# Redesigning a nanobody against an HMA domain-containing protein

Target, an HMA domain-containing protein: MTLALMALKLKVPNIACEDCAAKISNSIHVMEPDAKVDVDVSDKTVTVESAASEESIKQIIVAAGYQIEGY

Starting nanobody, numbered sequentially along the chain: QVQLVESGGGSVQAGGSLRLSCAASGNIDIIKAFGWFRQAPGKEREGVAALNTDGGSTYYADSVKGRFTVSLDNAKNTVYLQMNSLKPEDTALYYCAAATVRLSSKRFSTETFLYWGQGTQVTVSA

This is the structural model for those sequences.
């Protein structure tokens, strides 16, 4: 069973612009080069498919300066 | 990782044409946009042209609009910059760049693009 079948979808309410999307995506890809990341600025969501744990991904987003709803 | 390799630079007289190529390799499935940037001596790096890989949008700097065309061959994972009606002020080191996010405006921030090629020199003589 692979993690590619289960995408992590996070609500990140302080996403404001395309520069935010790039910062989040770049921060994840620096740590997880093979991750698939989609950032929707309008919906303020981040969707990640990665071999890394959910906790690791959440910590990367928080370290980049963004809040995750319910975290 | 994603690697970008530019080619097609060279010297040409004003009014001439060049076609730059940028071959992408590695984990290209994560790439959602490609862009071309340039840096002339004594100037800051500036965005020239960009496109989204989903085929929906292309963007151009005002200084090149109507003269340059950016395109993508998905089968070869190669992005092109066709440069026509070249002027001496187009002389610069041209960089290919790739982003893991989709572009939604004509903003050409270098911070948006994560992967960069080594650059290819374009020199336009008067």
């Amino acid at each position: 069973m692979t993690l590619a079948l289960m995408a992590l979808k996070l609500k990140v309410p302080n996403i404001a612009c395309e520069d935010c999307a790039a910062k989040i995506s770049n921060s994840i890809h620096v740590m997880e080069p093979d991750a698939k990341v989609d950032v929707d600025v309008s919906d303020k969501t981040v969707t990640v498919e990665s071999a890394a744990s959910e906790e690791s991904i959440k910590q990367i987003i928080v370290a980049a300066g963004y809040q995750i709803e319910g975290y | 990782q994603v690697q970008l390799v530019e080619s097609g630079g060279g010297s040409v007289q004003a009014g001439g044409s060049l076609r730059l190529s940028c071959a992408a390799s590695g984990n290209i499935d994560i790439i959602k946009a490609f862009g071309w940037f340039r840096q002339a001596p004594g100037k800051e790096r500036e965005g020239v042209a960009a496109l989204n890989t989903d085929g929906g949008s292309t963007y151009y700097a005002d200084s090149v609009k109507g003269r340059f065309t950016v395109s993508l061959d998905n089968a070869k994972n190669t992005v092109y910059l066709q440069m026509n009606s070249l002027k001496p002020e187009d002389t610069a080191l041209y960089y290919c760049a790739a982003a893991t996010v989709r572009l939604s405006s004509k903003r050409f921030s270098t911070e948006t693009f994560l992967y960069w090629g080594q650059g290819t020199q374009v020199t336009v003589s008067a």

Every structure here is computed, and every binding outcome is predicted from those structures rather than measured.

## V101→N + S104→Q

Problem: Imagine the starting binder with only V101→N + S104→Q. How would its affinity compare?

Solution: Predicted affinity is lower, so the start remains the running best. Binder V101 packs against target A21 and A22, and S104 hydrogen-bonds to target E18. The mutant cannot be placed reliably, leaving its contacts unknown.

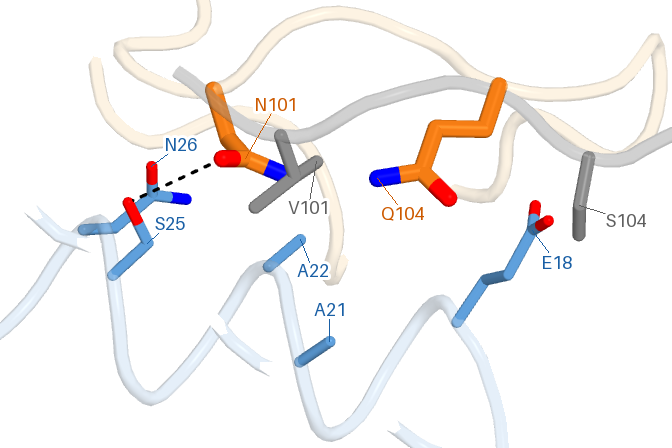
V101→N + S104→Q near target E18, A21 and A22, with old side chains gray, new ones orange and target residues blue. Only one of the repeated predictions is pictured each time, with dashes for its possible hydrogen bonds; a bond that most other predictions lack is treated as absent in the text.

## T100→V + V101→N + S104→Q + E111→N

Problem: Would T100→V + V101→N + S104→Q + E111→N make the binder better?

Solution: The prediction says yes, and this becomes the running best. In CDR3, V100 trades threonine's hydrogen bond to target S25 for packing and still touches target H29. N101 hydrogen-bonds to the target backbone at V39, and Q104 at V39 and V41. N111 loses a backbone bond to target N26.

Binder R102 gains salt bridges to target D38 and D40, and S105 bonds to target E18, while K32 loses its bridge to target D38 and T112 its packing on target A22. Since N101 and Q104 fare worse as a pair alone, V100, N111 or both probably help them settle.

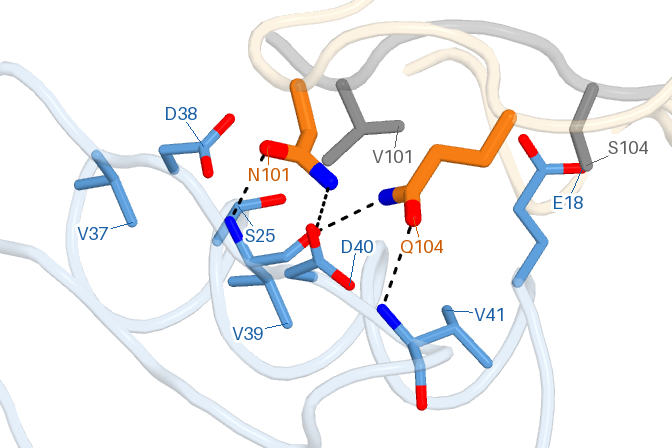
S104→Q + V101→N near target E18, S25, V39 and V41.

## N101→R + F108→N

Problem: Might N101→R + F108→N make this a weaker binder?

Solution: Yes, it is predicted to be much weaker, with no dependable pose. Binder F108 only grazes target E18, so the likelier cause is arginine fitting poorly where N101 meets the backbone of target V39.

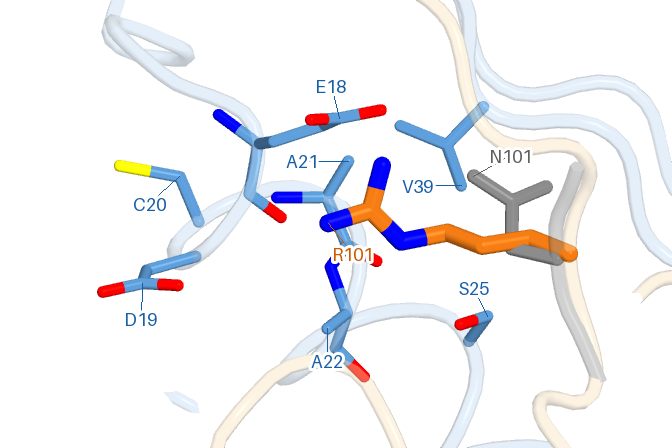
N101→R laid onto the earlier pose, near target S25 and V39.

## I30→N

Problem: If we make I30→N, do we lose affinity?

Solution: Yes, computed affinity falls sharply. I30, in CDR1, rests against target H29. The mutant's placement is uncertain, but a polar amide may be a poor replacement for that hydrocarbon surface.

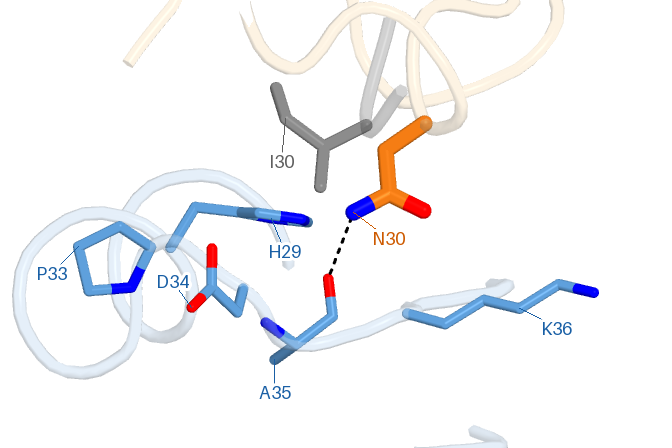
I30→N near target H29 and D34.

## N27→V + S105→G + F108→Y + N111→R

Problem: Would N27→V + S105→G + F108→Y + N111→R hurt the binder's grip?

Solution: Yes, modelled binding weakens greatly, and no clear pose emerges. Valine and glycine cannot supply the side-chain hydrogen bonds of N27 (to target P33 and D34) and S105 (to target E18), though the other substitutions may also contribute.

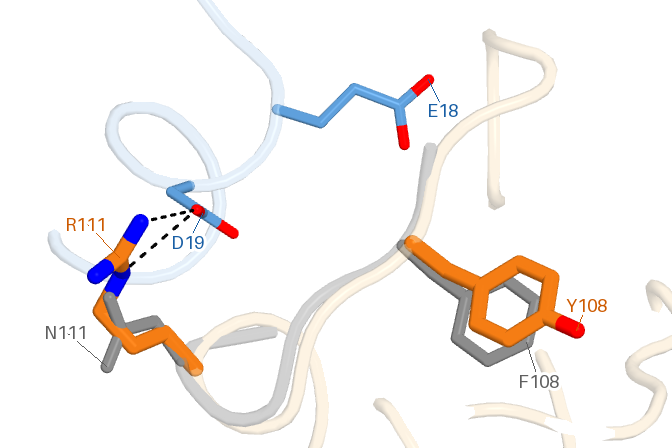
N111→R + F108→Y near target E18 and D19.

## N101→L + F108→Y

Problem: Imagine the running best with only N101→L + F108→Y. How would its affinity compare?

Solution: Expected affinity is far lower, and the pose is unresolved. Leucine lacks the amide with which N101 bonds to the backbone of target V39, a plausible cause that cannot be separated from F108→Y.

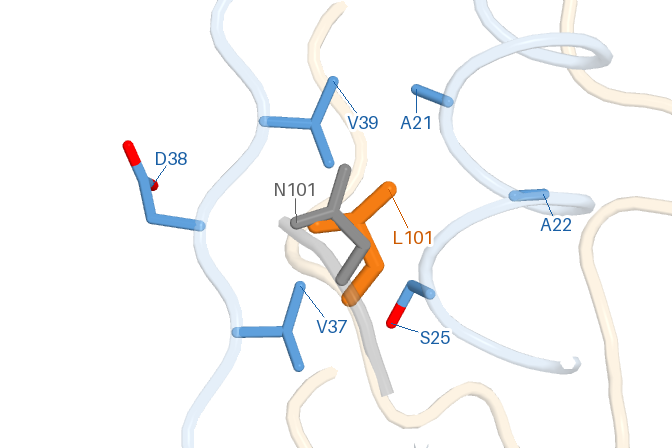
N101→L near target S25 and V39.

## V100→L + L103→N + T112→I + Y115→H

Problem: Would V100→L + L103→N + T112→I + Y115→H improve the binder?

Solution: Probably not; the prediction is worse. Leucine may crowd target S25 and H29, and histidine may miss Y115's hydrogen bond to target H29. Without a trustworthy pose, both remain guesses.

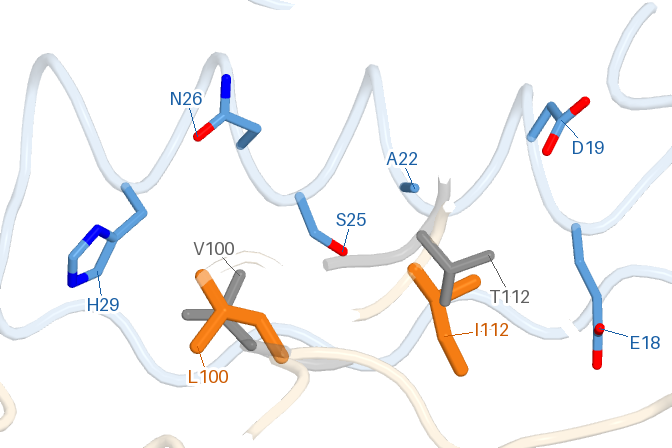
V100→L + T112→I near target A22, S25 and H29.

## V100→Q + Q104→H

Problem: Can you tell whether V100→Q + Q104→H weakens binding?

Solution: It does, severely, in the prediction, and the new contacts are unclear. Glutamine puts a longer, polar group beside target S25 and H29, while histidine may not reproduce Q104's bonds to the target backbone.

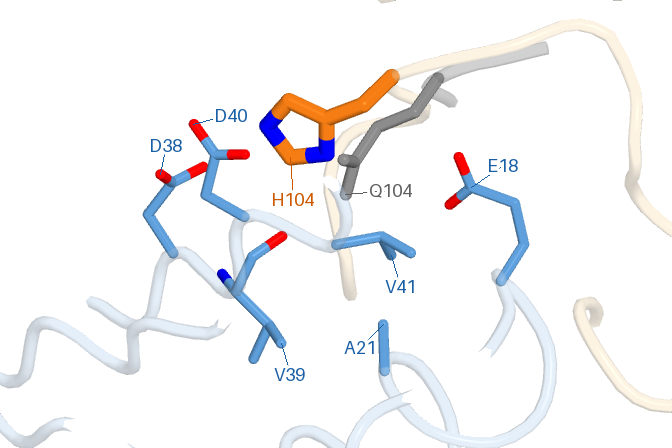
Q104→H near target E18, V39 and V41.

## I30→V

Problem: If we make I30→V, do we lose affinity?

Solution: No, predicted affinity rises greatly, giving a new running best. Valine packs against target D34 where isoleucine touches target H29, and binder N111 gains a hydrogen bond to target D19. A shorter but still nonpolar side chain may let the loops seat better.

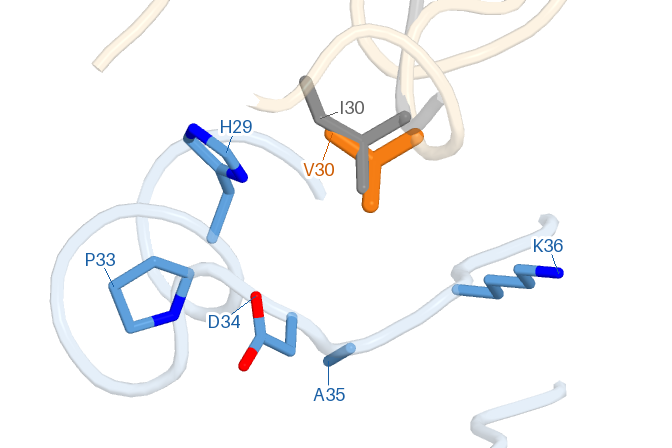
I30→V near target H29 and D34.

## G55→S

Problem: Would G55→S hurt the binder's grip?

Solution: No, modelled binding holds about steady, and the substitution is not kept. Neither residue at this CDR2 position makes a lasting target contact. Binder S105 gains a backbone bond to target E18 without evident benefit.

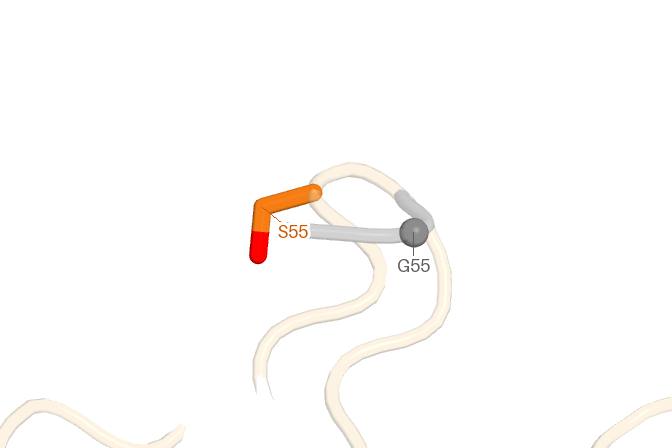
G55→S, with no target residue close enough to draw.

## T112→F + Y115→F

Problem: Picture the running best with T112→F + Y115→F. How would its affinity compare?

Solution: Computed affinity is lower. F112 gains packing on target A22, and binder Q104 and S105 add contacts with target E18. However, F115 lacks the hydroxyl that bonds to target H29, and N111 loses its bond to target D19. These losses seem to outweigh the gains.

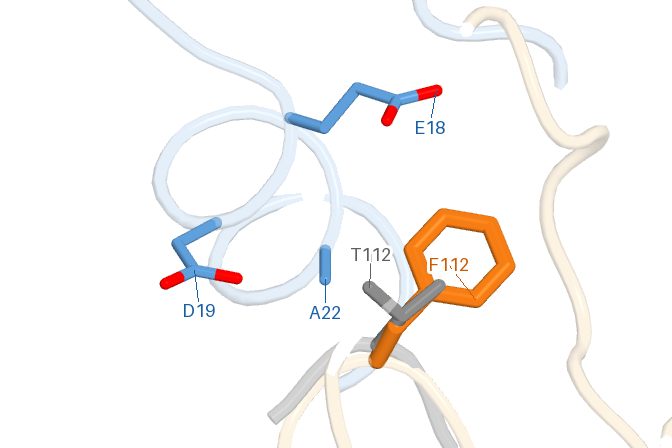
T112→F near target D19 and A22.

## N27→Y + V30→W + Q104→L + S105→H

Problem: Would N27→Y + V30→W + Q104→L + S105→H make the binder better?

Solution: Probably not; it is predicted to be far worse, with no settled pose. It replaces the hydrogen-bonding side chains of binder N27, Q104 and S105 and puts a bulky ring where V30 meets target D34. Any of these could matter.

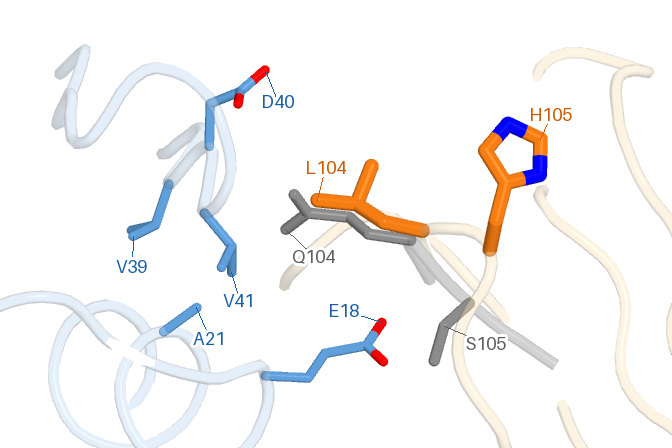
Q104→L + S105→H laid onto the earlier pose, near target E18, V39 and V41.

## K32→Y

Problem: Might K32→Y make this a weaker binder?

Solution: Yes, it is modelled as weaker. Lysine hydrogen-bonds to the backbone of target V37, whereas tyrosine only brushes target K36 and V37. New packing of binder V100 on target N26 apparently fails to compensate.

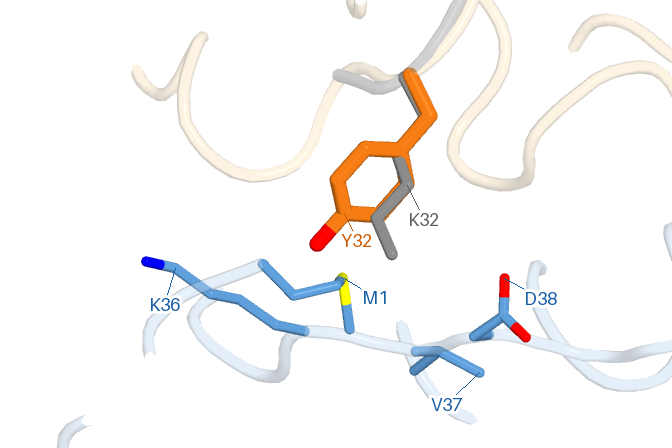
K32→Y near target K36, V37 and D38.

## L103→E

Problem: If we make L103→E, do we lose affinity?

Solution: Yes, predicted affinity drops steeply. L103 hardly touches target E18 and the mutant has no reliable pose, so contacts explain little. Glutamate may be repelled by this acidic neighbor.

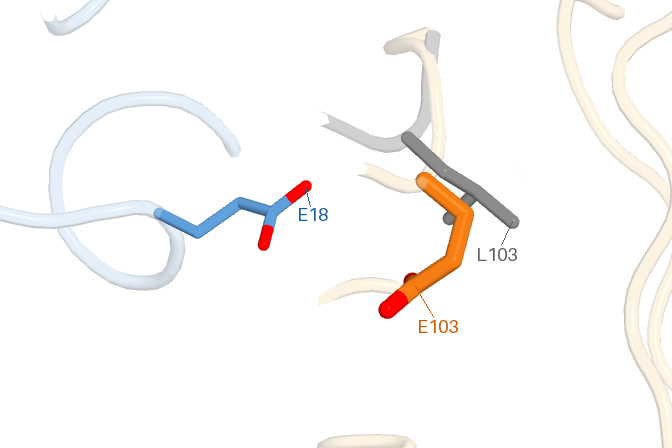
L103→E laid onto the earlier pose, near target E18.

## V30→Y + V100→I + L103→V + N111→Q

Problem: Would V30→Y + V100→I + L103→V + N111→Q loosen the binder's grip?

Solution: Yes, expected binding is much weaker. Larger side chains may not fit where V30 meets target D34, V100 meets target S25 and H29, or N111 bonds to target D19. The pose is too uncertain to say which.

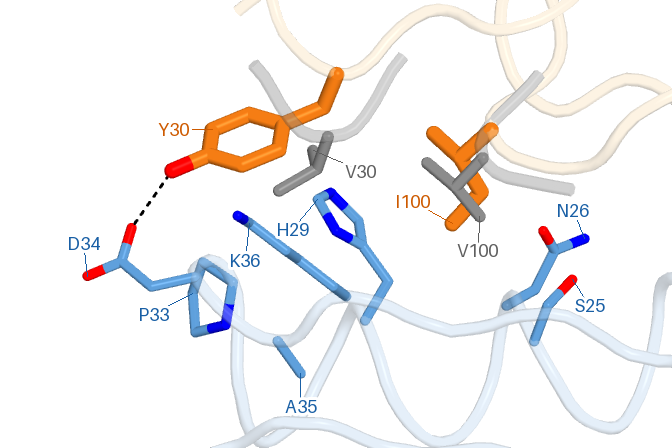
V100→I + V30→Y near target S25, H29 and D34.

## V100→N

Problem: Imagine changing only V100→N. How would affinity compare with the running best?

Solution: Predicted affinity is far lower, and the mutant cannot be placed with confidence. Target S25 and H29 seem to favor a compact, branched partner such as valine or the original threonine.

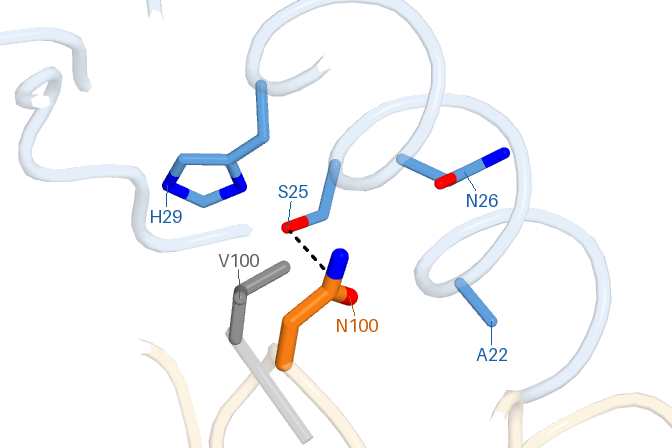
V100→N near target S25 and H29.

## T112→L + L114→I

Problem: Would T112→L + L114→I make the binder better?

Solution: Probably, yes; predicted binding improves, and this becomes the running best. L112 packs against target A22, which threonine only skims, and I114 keeps leucine's contacts with target N26 and H29. N111 loses its bond to target D19. Added nonpolar contact may explain the gain, but neither substitution is tested alone.

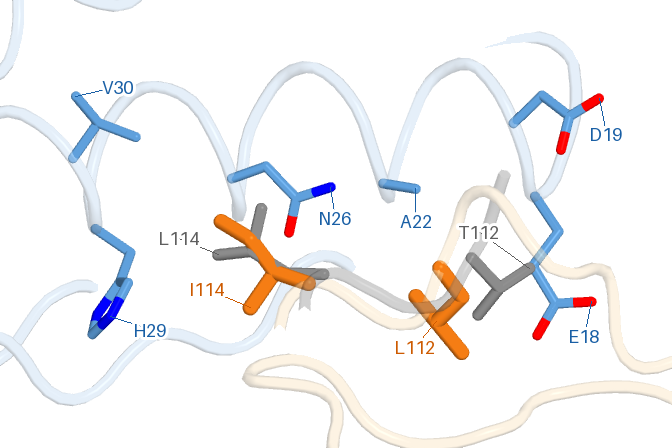
L114→I + T112→L near target A22, N26 and H29.

## Q104→S + N111→E + L112→T + I114→L

Problem: Can you tell whether Q104→S + N111→E + L112→T + I114→L weakens binding?

Solution: Yes, restoring these starting residues greatly weakens computed binding and leaves the pose in doubt. Serine is probably too short for Q104's bonds to target V39 and V41, and threonine may give up the packing on target A22.

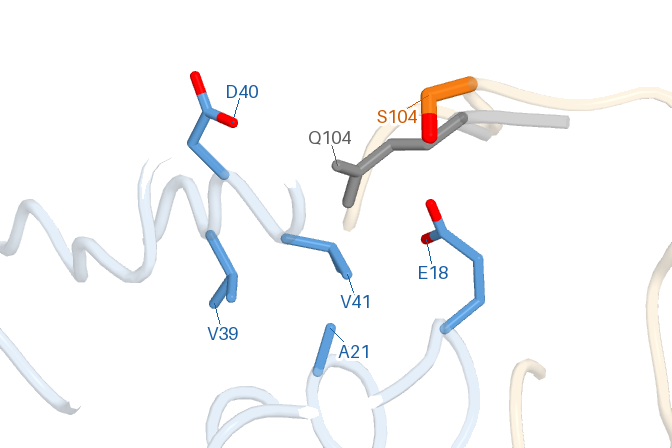
Q104→S near target E18, V39 and V41.

## D29→E + V30→A + R102→Y + S109→D

Problem: If we make D29→E + V30→A + R102→Y + S109→D, do we lose affinity?

Solution: Yes, predicted affinity falls heavily, with no firm pose. Tyrosine cannot form R102's salt bridges to target D38 and D40, and aspartate brings a like charge where S109 bonds to target D19. The CDR1 substitutions may contribute too.

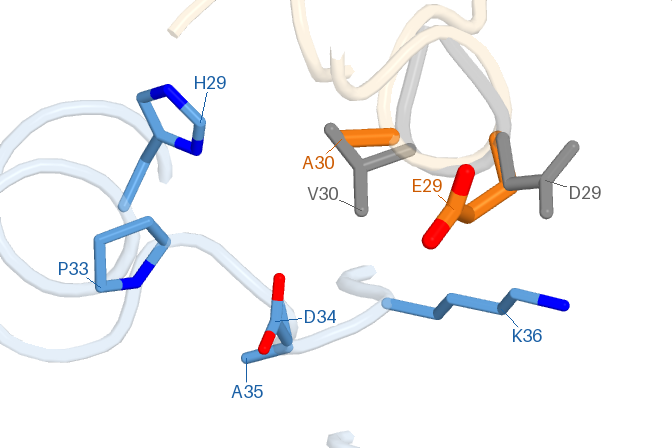
V30→A + D29→E laid onto the earlier pose, near target D34 and K36.

## What this target wants from a binder

The overall best design carries I30→V + T100→V + V101→N + S104→Q + E111→N + T112→L + L114→I. Its interface is confidently modelled, and it is predicted to bind far better than the start.

Final sequence: QVQLVESGGGSVQAGGSLRLSCAASGNIDVIKAFGWFRQAPGKEREGVAALNTDGGSTYYADSVKGRFTVSLDNAKNTVYLQMNSLKPEDTALYYCAAAVNRLQSKRFSTNLFIYWGQGTQVTVSA

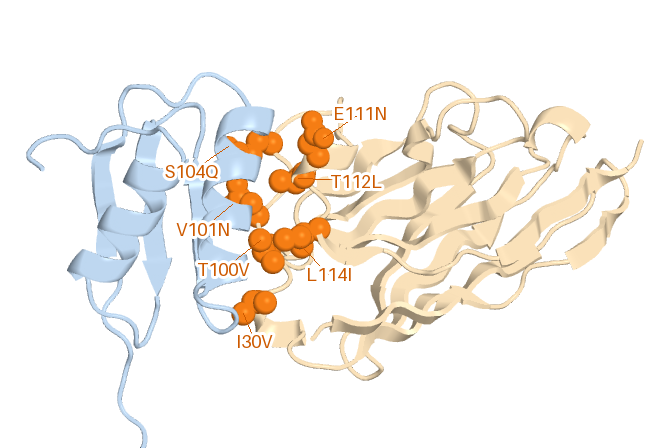
The final complex, with the target pale blue, the binder pale orange and side chains that differ from the start as orange spheres.

Along the target's strand and adjoining loops, the predictions favor side chains that hydrogen-bond to exposed backbone: binder N27 to target P33, K32 to target V37, N101 to target V39, and Q104 to target V39 and V41. Acidic patches suit positive or neutral polar partners, with binder R102 meeting target D38 and D40, and binder S105 and S109 meeting target E18 and D19.

For packing, the predictions favor compact valines at binder positions 30 and 100, aliphatic L112 and I114 against the target helix, and Y115 with its hydroxyl available to target H29.

They disfavor asparagine at binder position 30 or 100, tyrosine at 32 and glutamate at 103. Extra bulk at 30 or 100 and replacing the amides at 101 or 104 also look unfavorable, although that evidence comes largely from combined substitutions.